# Substitutions at a Nanobody–Methyltransferase Interface

The surface covered by the binder consisted mainly of β-strands and adjoining loops of protein-L-isoaspartate O-methyltransferase from *Notoacmeibacter*. The binder was a 126-residue nanobody. All structures and outcomes described here reflect a computed view of the interface, and none was measured in the laboratory.

Target sequence: MMSEGFAAFALRARENGITDPALVSAFEKAGRDHFVDPAYRDAIWQPRSLPIKCGETLESPDQQIRILARLDLKPGLNVLEIGTGSGFTAAVIGAQAEKLISVERYRTLATAAAGQMKRLGFTHVSIRHGSAFDVLETGEGPFDRMIVWSSFSELPRNISNMMASGGIAVLAIGEPEQQQTVARLEKVGSRFERTDFATARMQPLAEEKALFL

Starting nanobody: QVQLVESGGGLVQAGGSLRLSCAASGRTSSLKATGWFRQAQGKEREFVATITSDGIIVYYTNSVKGRFTISRDDATNTVYLQMNSLKPEDTAIYYCAASRKGIPSYRNFISIVDYWGQGTQVTVSS

A model of the two together, with the target as the first chain:
Amino acid sequence: MMSEGFAAFALRARENGITDPALVSAFEKAGRDHFVDPAYRDAIWQPRSLPIKCGETLESPDQQIRILARLDLKPGLNVLEIGTGSGFTAAVIGAQAEKLISVERYRTLATAAAGQMKRLGFTHVSIRHGSAFDVLETGEGPFDRMIVWSSFSELPRNISNMMASGGIAVLAIGEPEQQQTVARLEKVGSRFERTDFATARMQPLAEEKALFL
Amino acid sequence: QVQLVESGGGLVQAGGSLRLSCAASGRTSSLKATGWFRQAQGKEREFVATITSDGIIVYYTNSVKGRFTISRDDATNTVYLQMNSLKPEDTAIYYCAASRKGIPSYRNFISIVDYWGQGTQVTVSS
């Protein structure tokens, strides 16, 4: 069953060349209304960001589907997400992934997102309250897919070891507080082949904020 | 004070292969990225490929993907461009380029090039 808001979003995605039916279906089935303050219920599928707790935002669904489409999600993949936020994208990824680890620095957000995964019956999705730096250094993996919702000025040194052969990472590269480039890195042998496909204005990856909430 | 010296250019038949080399000398530890540009007669200099100094990330212009491979040898501070399945459209002067600032966007790499080589001619006959 399709709401008017979701139908409009799906049409916009199609107009932008995003036609993967599994991805579009995952966006609908995640139940985006569960991840937003009821005051914004009528805006959940509009092409805008919405406020969530901890001074964070839920990114527009149009930006989310554009970025996730380039991640090339498929059944059976082991996925790492940095920046759980509300948990909406974790729910979208969890609809297809064999295993998902999603890391959130804010306890309030991580707890709420974990509750949403339990509601969805997603026992294969682990929401972790912690520093993204800790996960990037633990050697968990290799991952088939990695999505980072924060910007980097410099890539982690161990990123190649974290990614499986043929693995795909999507992340923002550029200075904090400036418009960054969203890059797709595909692992080919021991190297990544980079393709730039979008711009974003993502928050920097910072351990300091995890300590306050 | 980095010097870049290209070699390996020449004349080759379409479908053939060439390997270009770019030897870097001087204060090479300051480099973040090294790559290749080309300039066909009457055209603007265009980006071909780049590799980061740690060798982890490569980027290719679309017209050379699958045909060209960029690589590096840290021991000799040399960057290579293996060019296979060459086409007459690949005919150009090929320039080695290096930057101390090559991370934010490969689309704008030419604007941050700090050092240029002299160039080496590649001619692909039909």

Residues are numbered sequentially along each chain, without an antibody numbering scheme. At the outset, CDR2 residues I56 and V58 paired backbone to backbone with the target strand at F192 and R194, while I57 lay against target L155, F192 and R194. Binder I51 and G55 met target R191, framework Y60 met target E193, and binder Y59 joined CDR3 residues I103, P104 and Y106 around target R194. Each candidate was made from, and compared with, the best design so far, termed the working design.

## 1. Y59G/Y106D

Y59G/Y106D appeared to hurt predicted binding. Both tyrosines had rested against target R194, and the variant could not be placed reliably. Lost aromatic packing was a plausible cause, although neither substitution was isolated.

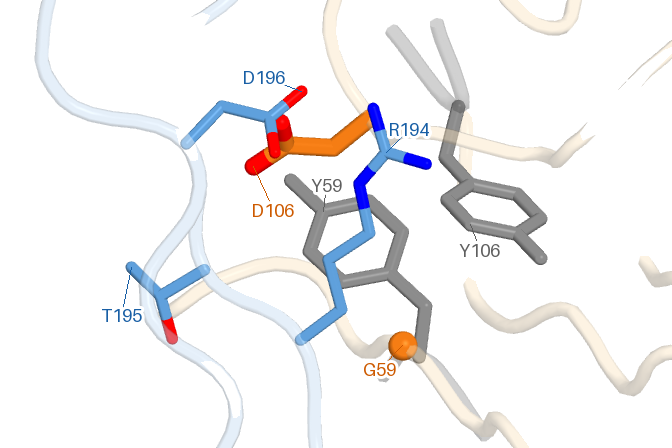
Y59G/Y106D beside target R194, T195 and D196, with old side chains in gray, new ones in orange and target residues in blue. Here and below, any dashes link polar atoms that lie close in one sampled model; a bond that most other predictions lack is treated as absent in the text.

## 2. S105D/Y106F

According to the prediction, S105D/Y106F bound about as well as the working design, which was retained. Binder F106 still lay against target R194 and added a backbone hydrogen bond to D196. However, D105 brought a negative charge near that same aspartate, possibly offsetting any gain.

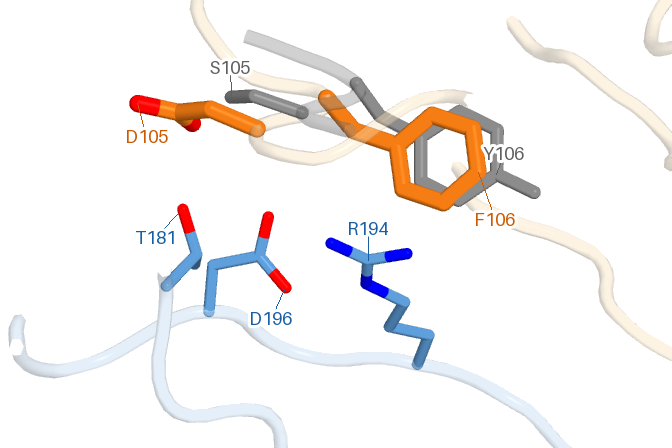
S105D/Y106F with target T181, R194 and D196.

## 3. Y59P/S105R

Y59P/S105R yielded a far looser predicted binder. Binder Y59 had contacted target R194, whereas S105 had only grazed the surface. No dependable pose emerged, but proline may have distorted the backbone beside the strand-pairing V58.

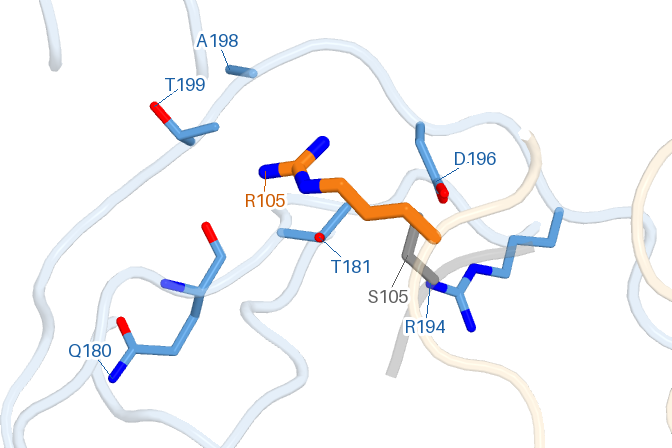
S105R laid onto the earlier design's pose, near target T181, R194 and D196.

## 4. I51L/V58I

I51L/V58I seemed to weaken modelled binding. Binder I51 and V58 had leaned on target R191 and E193, respectively. Both substitutions preserved hydrophobicity, suggesting that shape mattered, but the variant's position was too uncertain to confirm this.

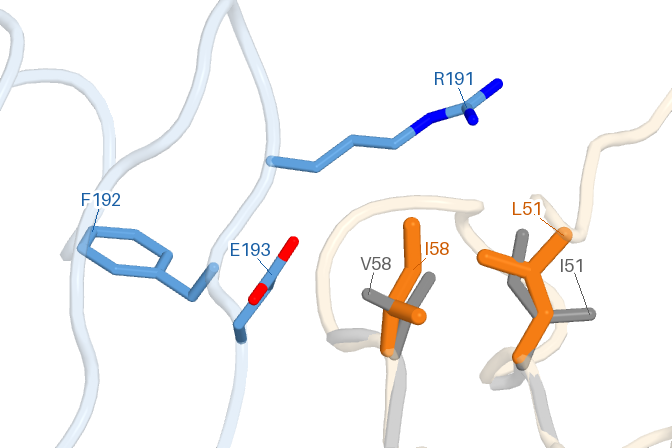
I51L/V58I along target R191, F192 and E193.

## 5. V58T/S105G

The V58T/S105G variant was predicted to bind worse than the working design. It had no trustworthy pose. Threonine introduced a hydroxyl where valine had fitted against target E193, and glycine could have made CDR3 more flexible; either might have contributed.

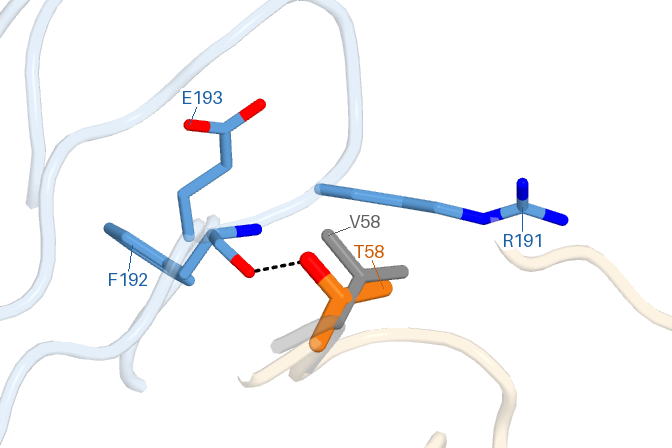
V58T beside target R191, F192 and E193.

## 6. I56L/I57Y

I56L/I57Y produced a tighter predicted binder and became the working design. Binder L56 kept the packing and backbone pairing with target F192 and also reached R157. Y57 gave up contact with target R194, retained L155 and F192, added P156 and L185, and hydrogen-bonded to the P156 backbone. A large ring with a polar tip plausibly suited this hydrophobic patch edged by accessible backbone, although the gain belonged to the pair.

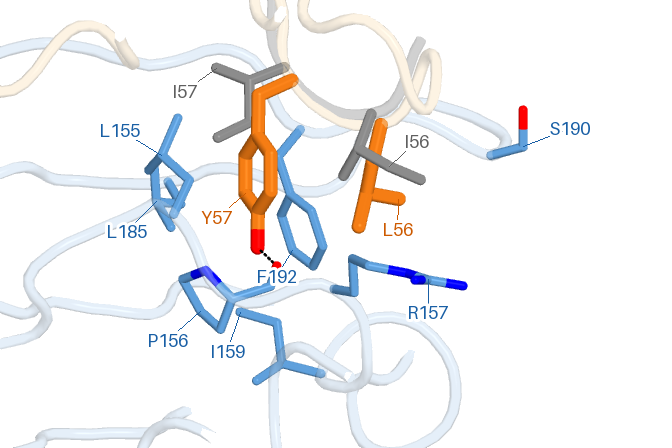
I56L/I57Y among target L155, P156, R157, L185 and F192.

## 7. D54S/Y57I

D54S/Y57I appeared to damage predicted binding severely. It removed the newly acquired tyrosine and an aspartate lying at the fringe of target R157, leaving no reliable pose. Isoleucine had been accommodated in the starting design, so the lost charge may also have mattered.

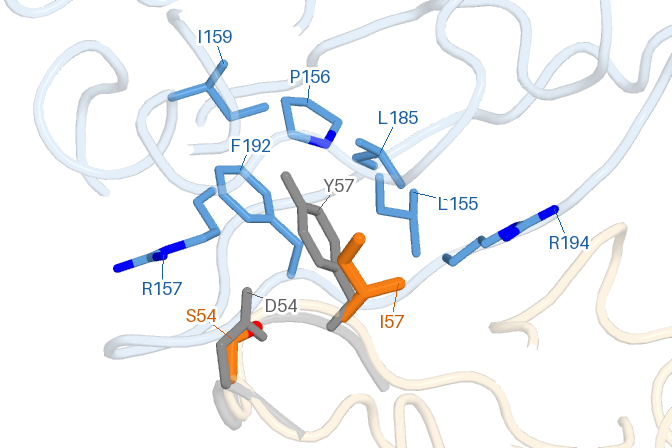
D54S/Y57I laid onto the earlier design's pose, with target L155, P156, R157, L185 and F192.

## 8. V58I/R107L

In the prediction, V58I/R107L bound less well than the working design. Binder I58 preserved the backbone pairing but lay against target R191 instead of E193, while binder I51 lost its own R191 contact. The larger side chain may have displaced its neighbour. L107 also lost the arginine's marginal contacts with target Q179 and T199.

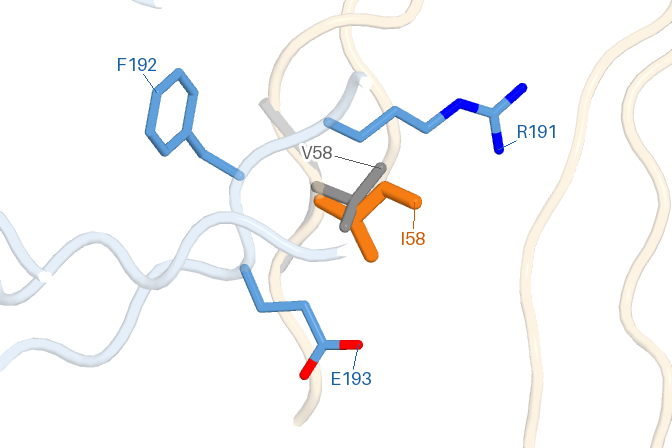
V58I with target R191, F192 and E193.

## 9. D54N/Y59L

D54N/Y59L gave a much looser computed binder. The substitutions removed a negative charge near target R157 and an aromatic ring from against R194. Without a credible pose, the contacts could not show which loss mattered more.

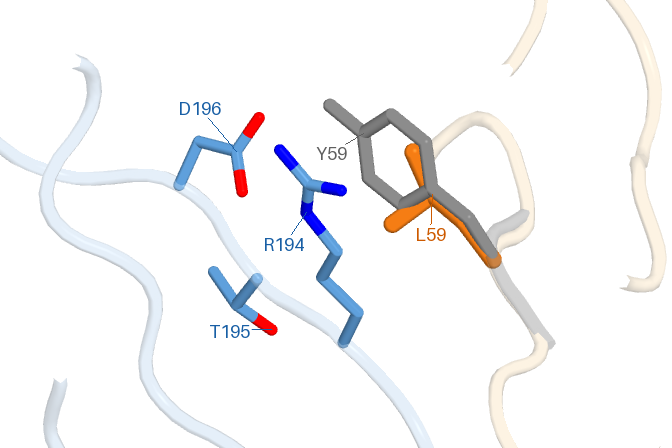
Y59L laid onto the earlier design's pose, beside target R194, T195 and D196.

## 10. D54S/G55E

D54S/G55E seemed to impair predicted binding. The backbone of binder G55 had hydrogen-bonded to target R191. Glutamate might in principle have paired with that arginine, but the variant's placement was uncertain, and its effect could not be separated from the loss of binder D54.

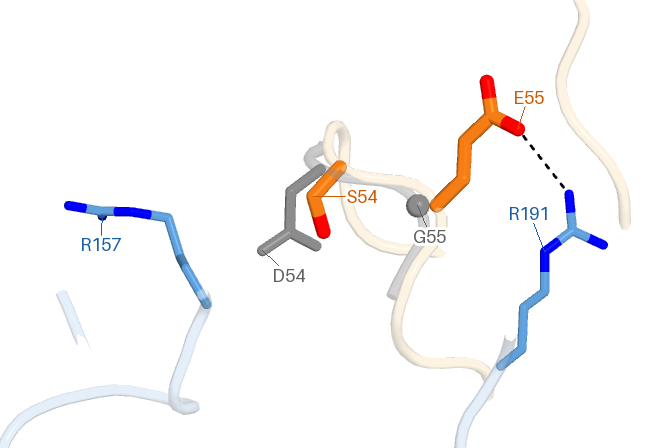
D54S/G55E near target R157 and R191.

## 11. P104R/Y106L

The P104R/Y106L variant was predicted to bind much like the working design and was not carried forward. Binder R104 formed a salt bridge with target E175 and a hydrogen bond to the S153 backbone, while its own backbone bonded to R194 as well as T181. L106 preserved the contacts with target D196, and binder Y59 gained a hydrogen bond to R194. These added contacts did not explain the unchanged outcome.

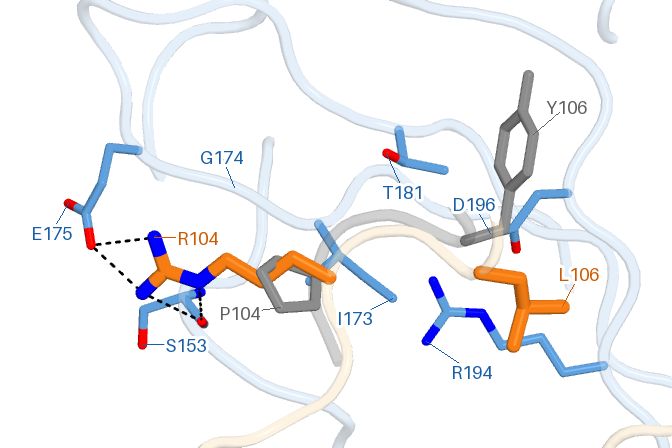
P104R/Y106L among target S153, E175, T181, R194 and D196.

## 12. L56D/R107I

L56D/R107I resulted in a looser predicted binder. D56 maintained the backbone pairing with target F192 but lost leucine's packing against R157 and F192, with no compensating salt bridge. Binder I107 made no stable contact, and I51 no longer rested on target R191. Backbone pairing thus appeared to benefit from nonpolar packing around it.

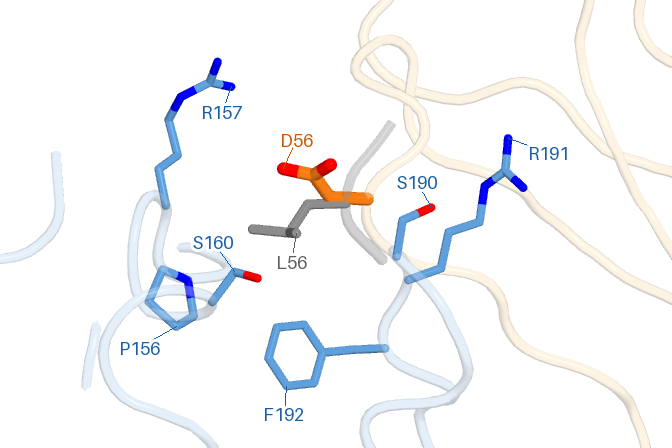
L56D beside target R157, R191 and F192.

## 13. G55D/P104A

G55D/P104A appeared to help predicted binding, and both substitutions entered the working design. Binder D55 replaced glycine's backbone hydrogen bond to target R191 with a salt bridge. A104 kept the backbone bond to target T181 and added one to R194.

The latter bond had also appeared in candidate 11 without overall benefit, making the salt bridge an attractive but unproven explanation. The acidic G55E had fared differently, perhaps because it was longer or because it accompanied D54S.

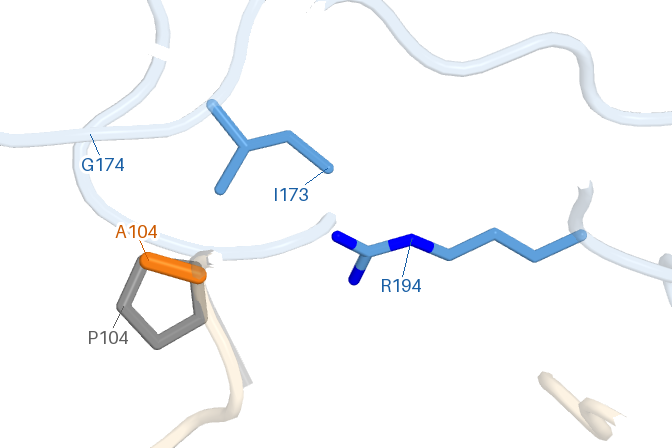
P104A with target I173, G174 and R194.

## 14. T52F/L56F

According to the computation, T52F/L56F bound far worse than the working design. Binder T52 had only brushed target L155, while L56 had lain against R157 and paired with F192. The bulky rings may have crowded this region, although no reliable pose was available to show it.

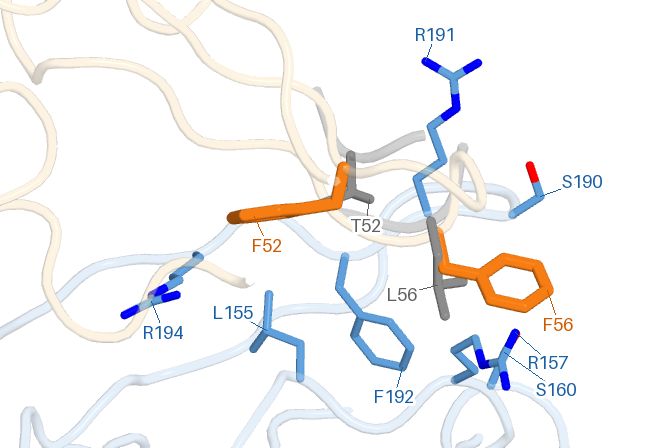
T52F/L56F near target L155, R157 and F192.

## 15. S105A/Y106I

S105A/Y106I gave a tighter modelled binder and was adopted as the working design. Like the serine before it, A105 only skimmed target T181, R194 and D196. Whereas binder Y106 had by now packed only against D196, I106 lay against both R194 and D196 and made a backbone hydrogen bond to the latter. Its β-branched shape may have fitted better than the phenylalanine or leucine tried earlier, but a contribution from alanine could not be excluded.

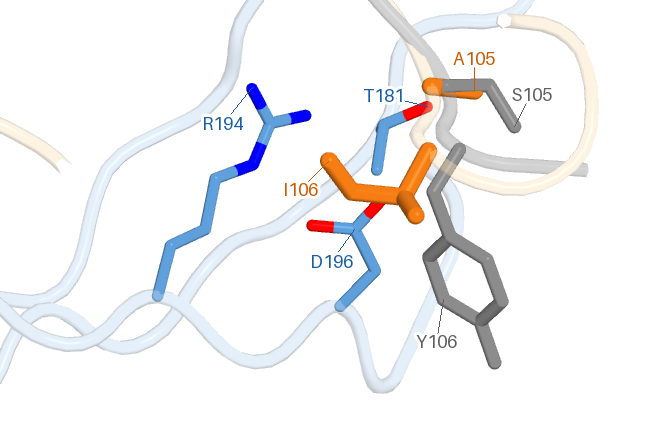
S105A/Y106I beside target T181, R194 and D196.

## 16. Y57L/Y59S

Y57L/Y59S seemed to reduce predicted binding sharply. Binder L57 still touched target L155, L185 and F192 but lost both the packing and the hydrogen bond at P156. S59 bonded to the target R194 backbone, in place of tyrosine's packing across R194 and T195. Binder A104 also lost its bond to target T181, suggesting that the disturbance extended to CDR3.

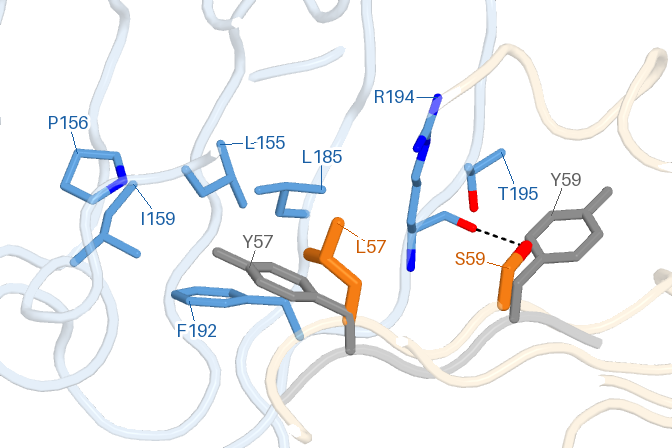
Y57L/Y59S with target L155, P156, L185, F192, R194 and T195.

## 17. Y57M/I103R

The Y57M/I103R variant was expected to bind much worse than the working design. No convincing arrangement of the complex was found. Methionine lacked the ring and hydroxyl that had been available to target P156, and arginine introduced a positive charge at a position whose backbone had bonded to target R194. Either could have been costly.

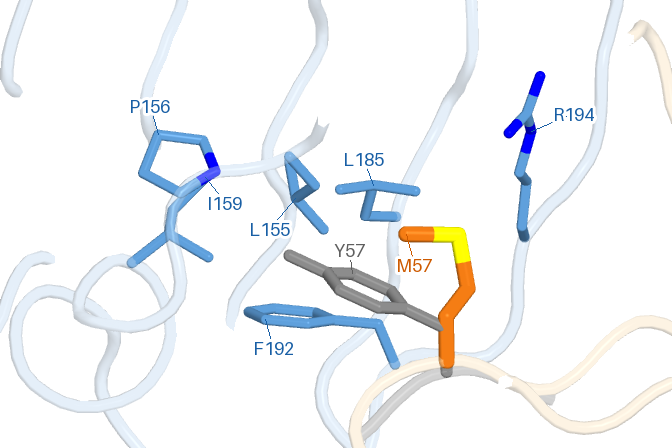
Y57M among target L155, P156, L185 and F192.

## 18. Y57L/Y59W

Y57L/Y59W produced a far looser predicted binder. W59 stayed against target R194 but not T195, and L57 contacted only F192 and R194. Binder L56 shifted from target R157 to L155, and A104 lost its backbone bonds to T181 and R194. Keeping an aromatic ring at position 59 therefore did not rescue a design lacking Y57.

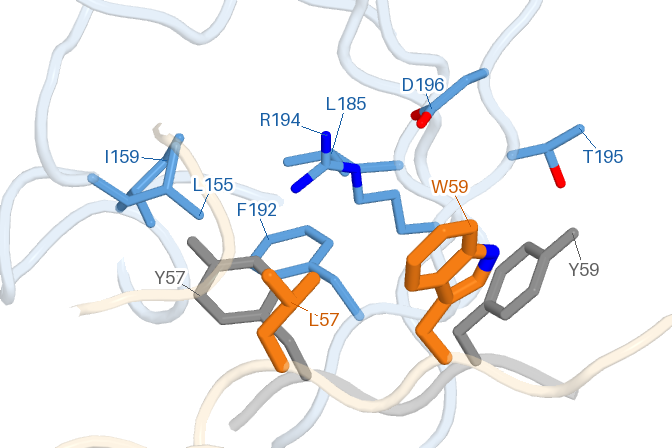
Y57L/Y59W with target L155, L185, F192, R194 and T195.

## The resulting design and the target's preferences

The best design overall was candidate 15, carrying G55D/I56L/I57Y/P104A/S105A/Y106I. It was predicted to bind far better than the starting nanobody, and its interface was modelled with moderate confidence.

Final sequence: QVQLVESGGGLVQAGGSLRLSCAASGRTSSLKATGWFRQAQGKEREFVATITSDDLYVYYTNSVKGRFTISRDDATNTVYLQMNSLKPEDTAIYYCAASRKGIAAIRNFISIVDYWGQGTQVTVSS

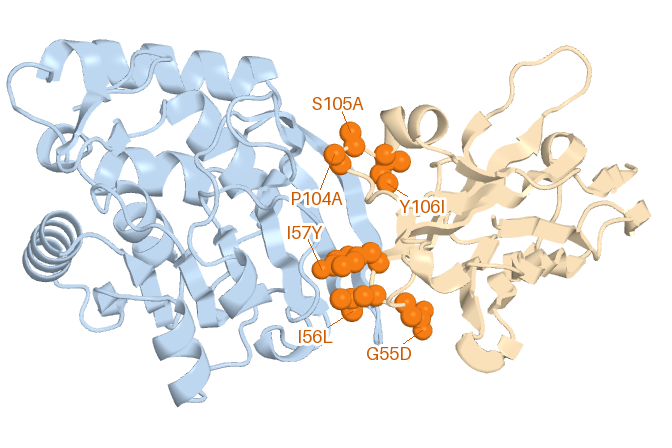
The whole final complex, with the target in pale blue, the binder in pale orange and side chains differing from the start as orange spheres.

Because substitutions were always paired, preferences at single positions remained inferences. The predictions favored a CDR2 paired with the target strand at F192 and R194 through binder L56 and V58, both aliphatic residues of modest size. Between them, tyrosine at 57 covered target L155, P156, L185 and F192 while bonding to the P156 backbone. Aspartate at 55 and isoleucine at 51 engaged target R191, and tyrosine at 59 covered R194 and T195.

In CDR3, the predictions favored backbone hydrogen bonds from positions 103, 104 and 106 to the target surface formed by T181, R194 and D196, with alanines at 104 and 105 and isoleucine at 106. CDR1 residue K32, which was never varied, formed a salt bridge with target E154 but also lay near the like-charged R157.

The predictions disfavored every candidate that replaced binder D54, Y57, V58 or Y59, as well as those placing an acidic or aromatic residue at 56. Extra polar contacts did not ensure improvement. Overall, they favored intact backbone pairing, closely fitted hydrophobic side chains around it, and a short acidic side chain facing target R191.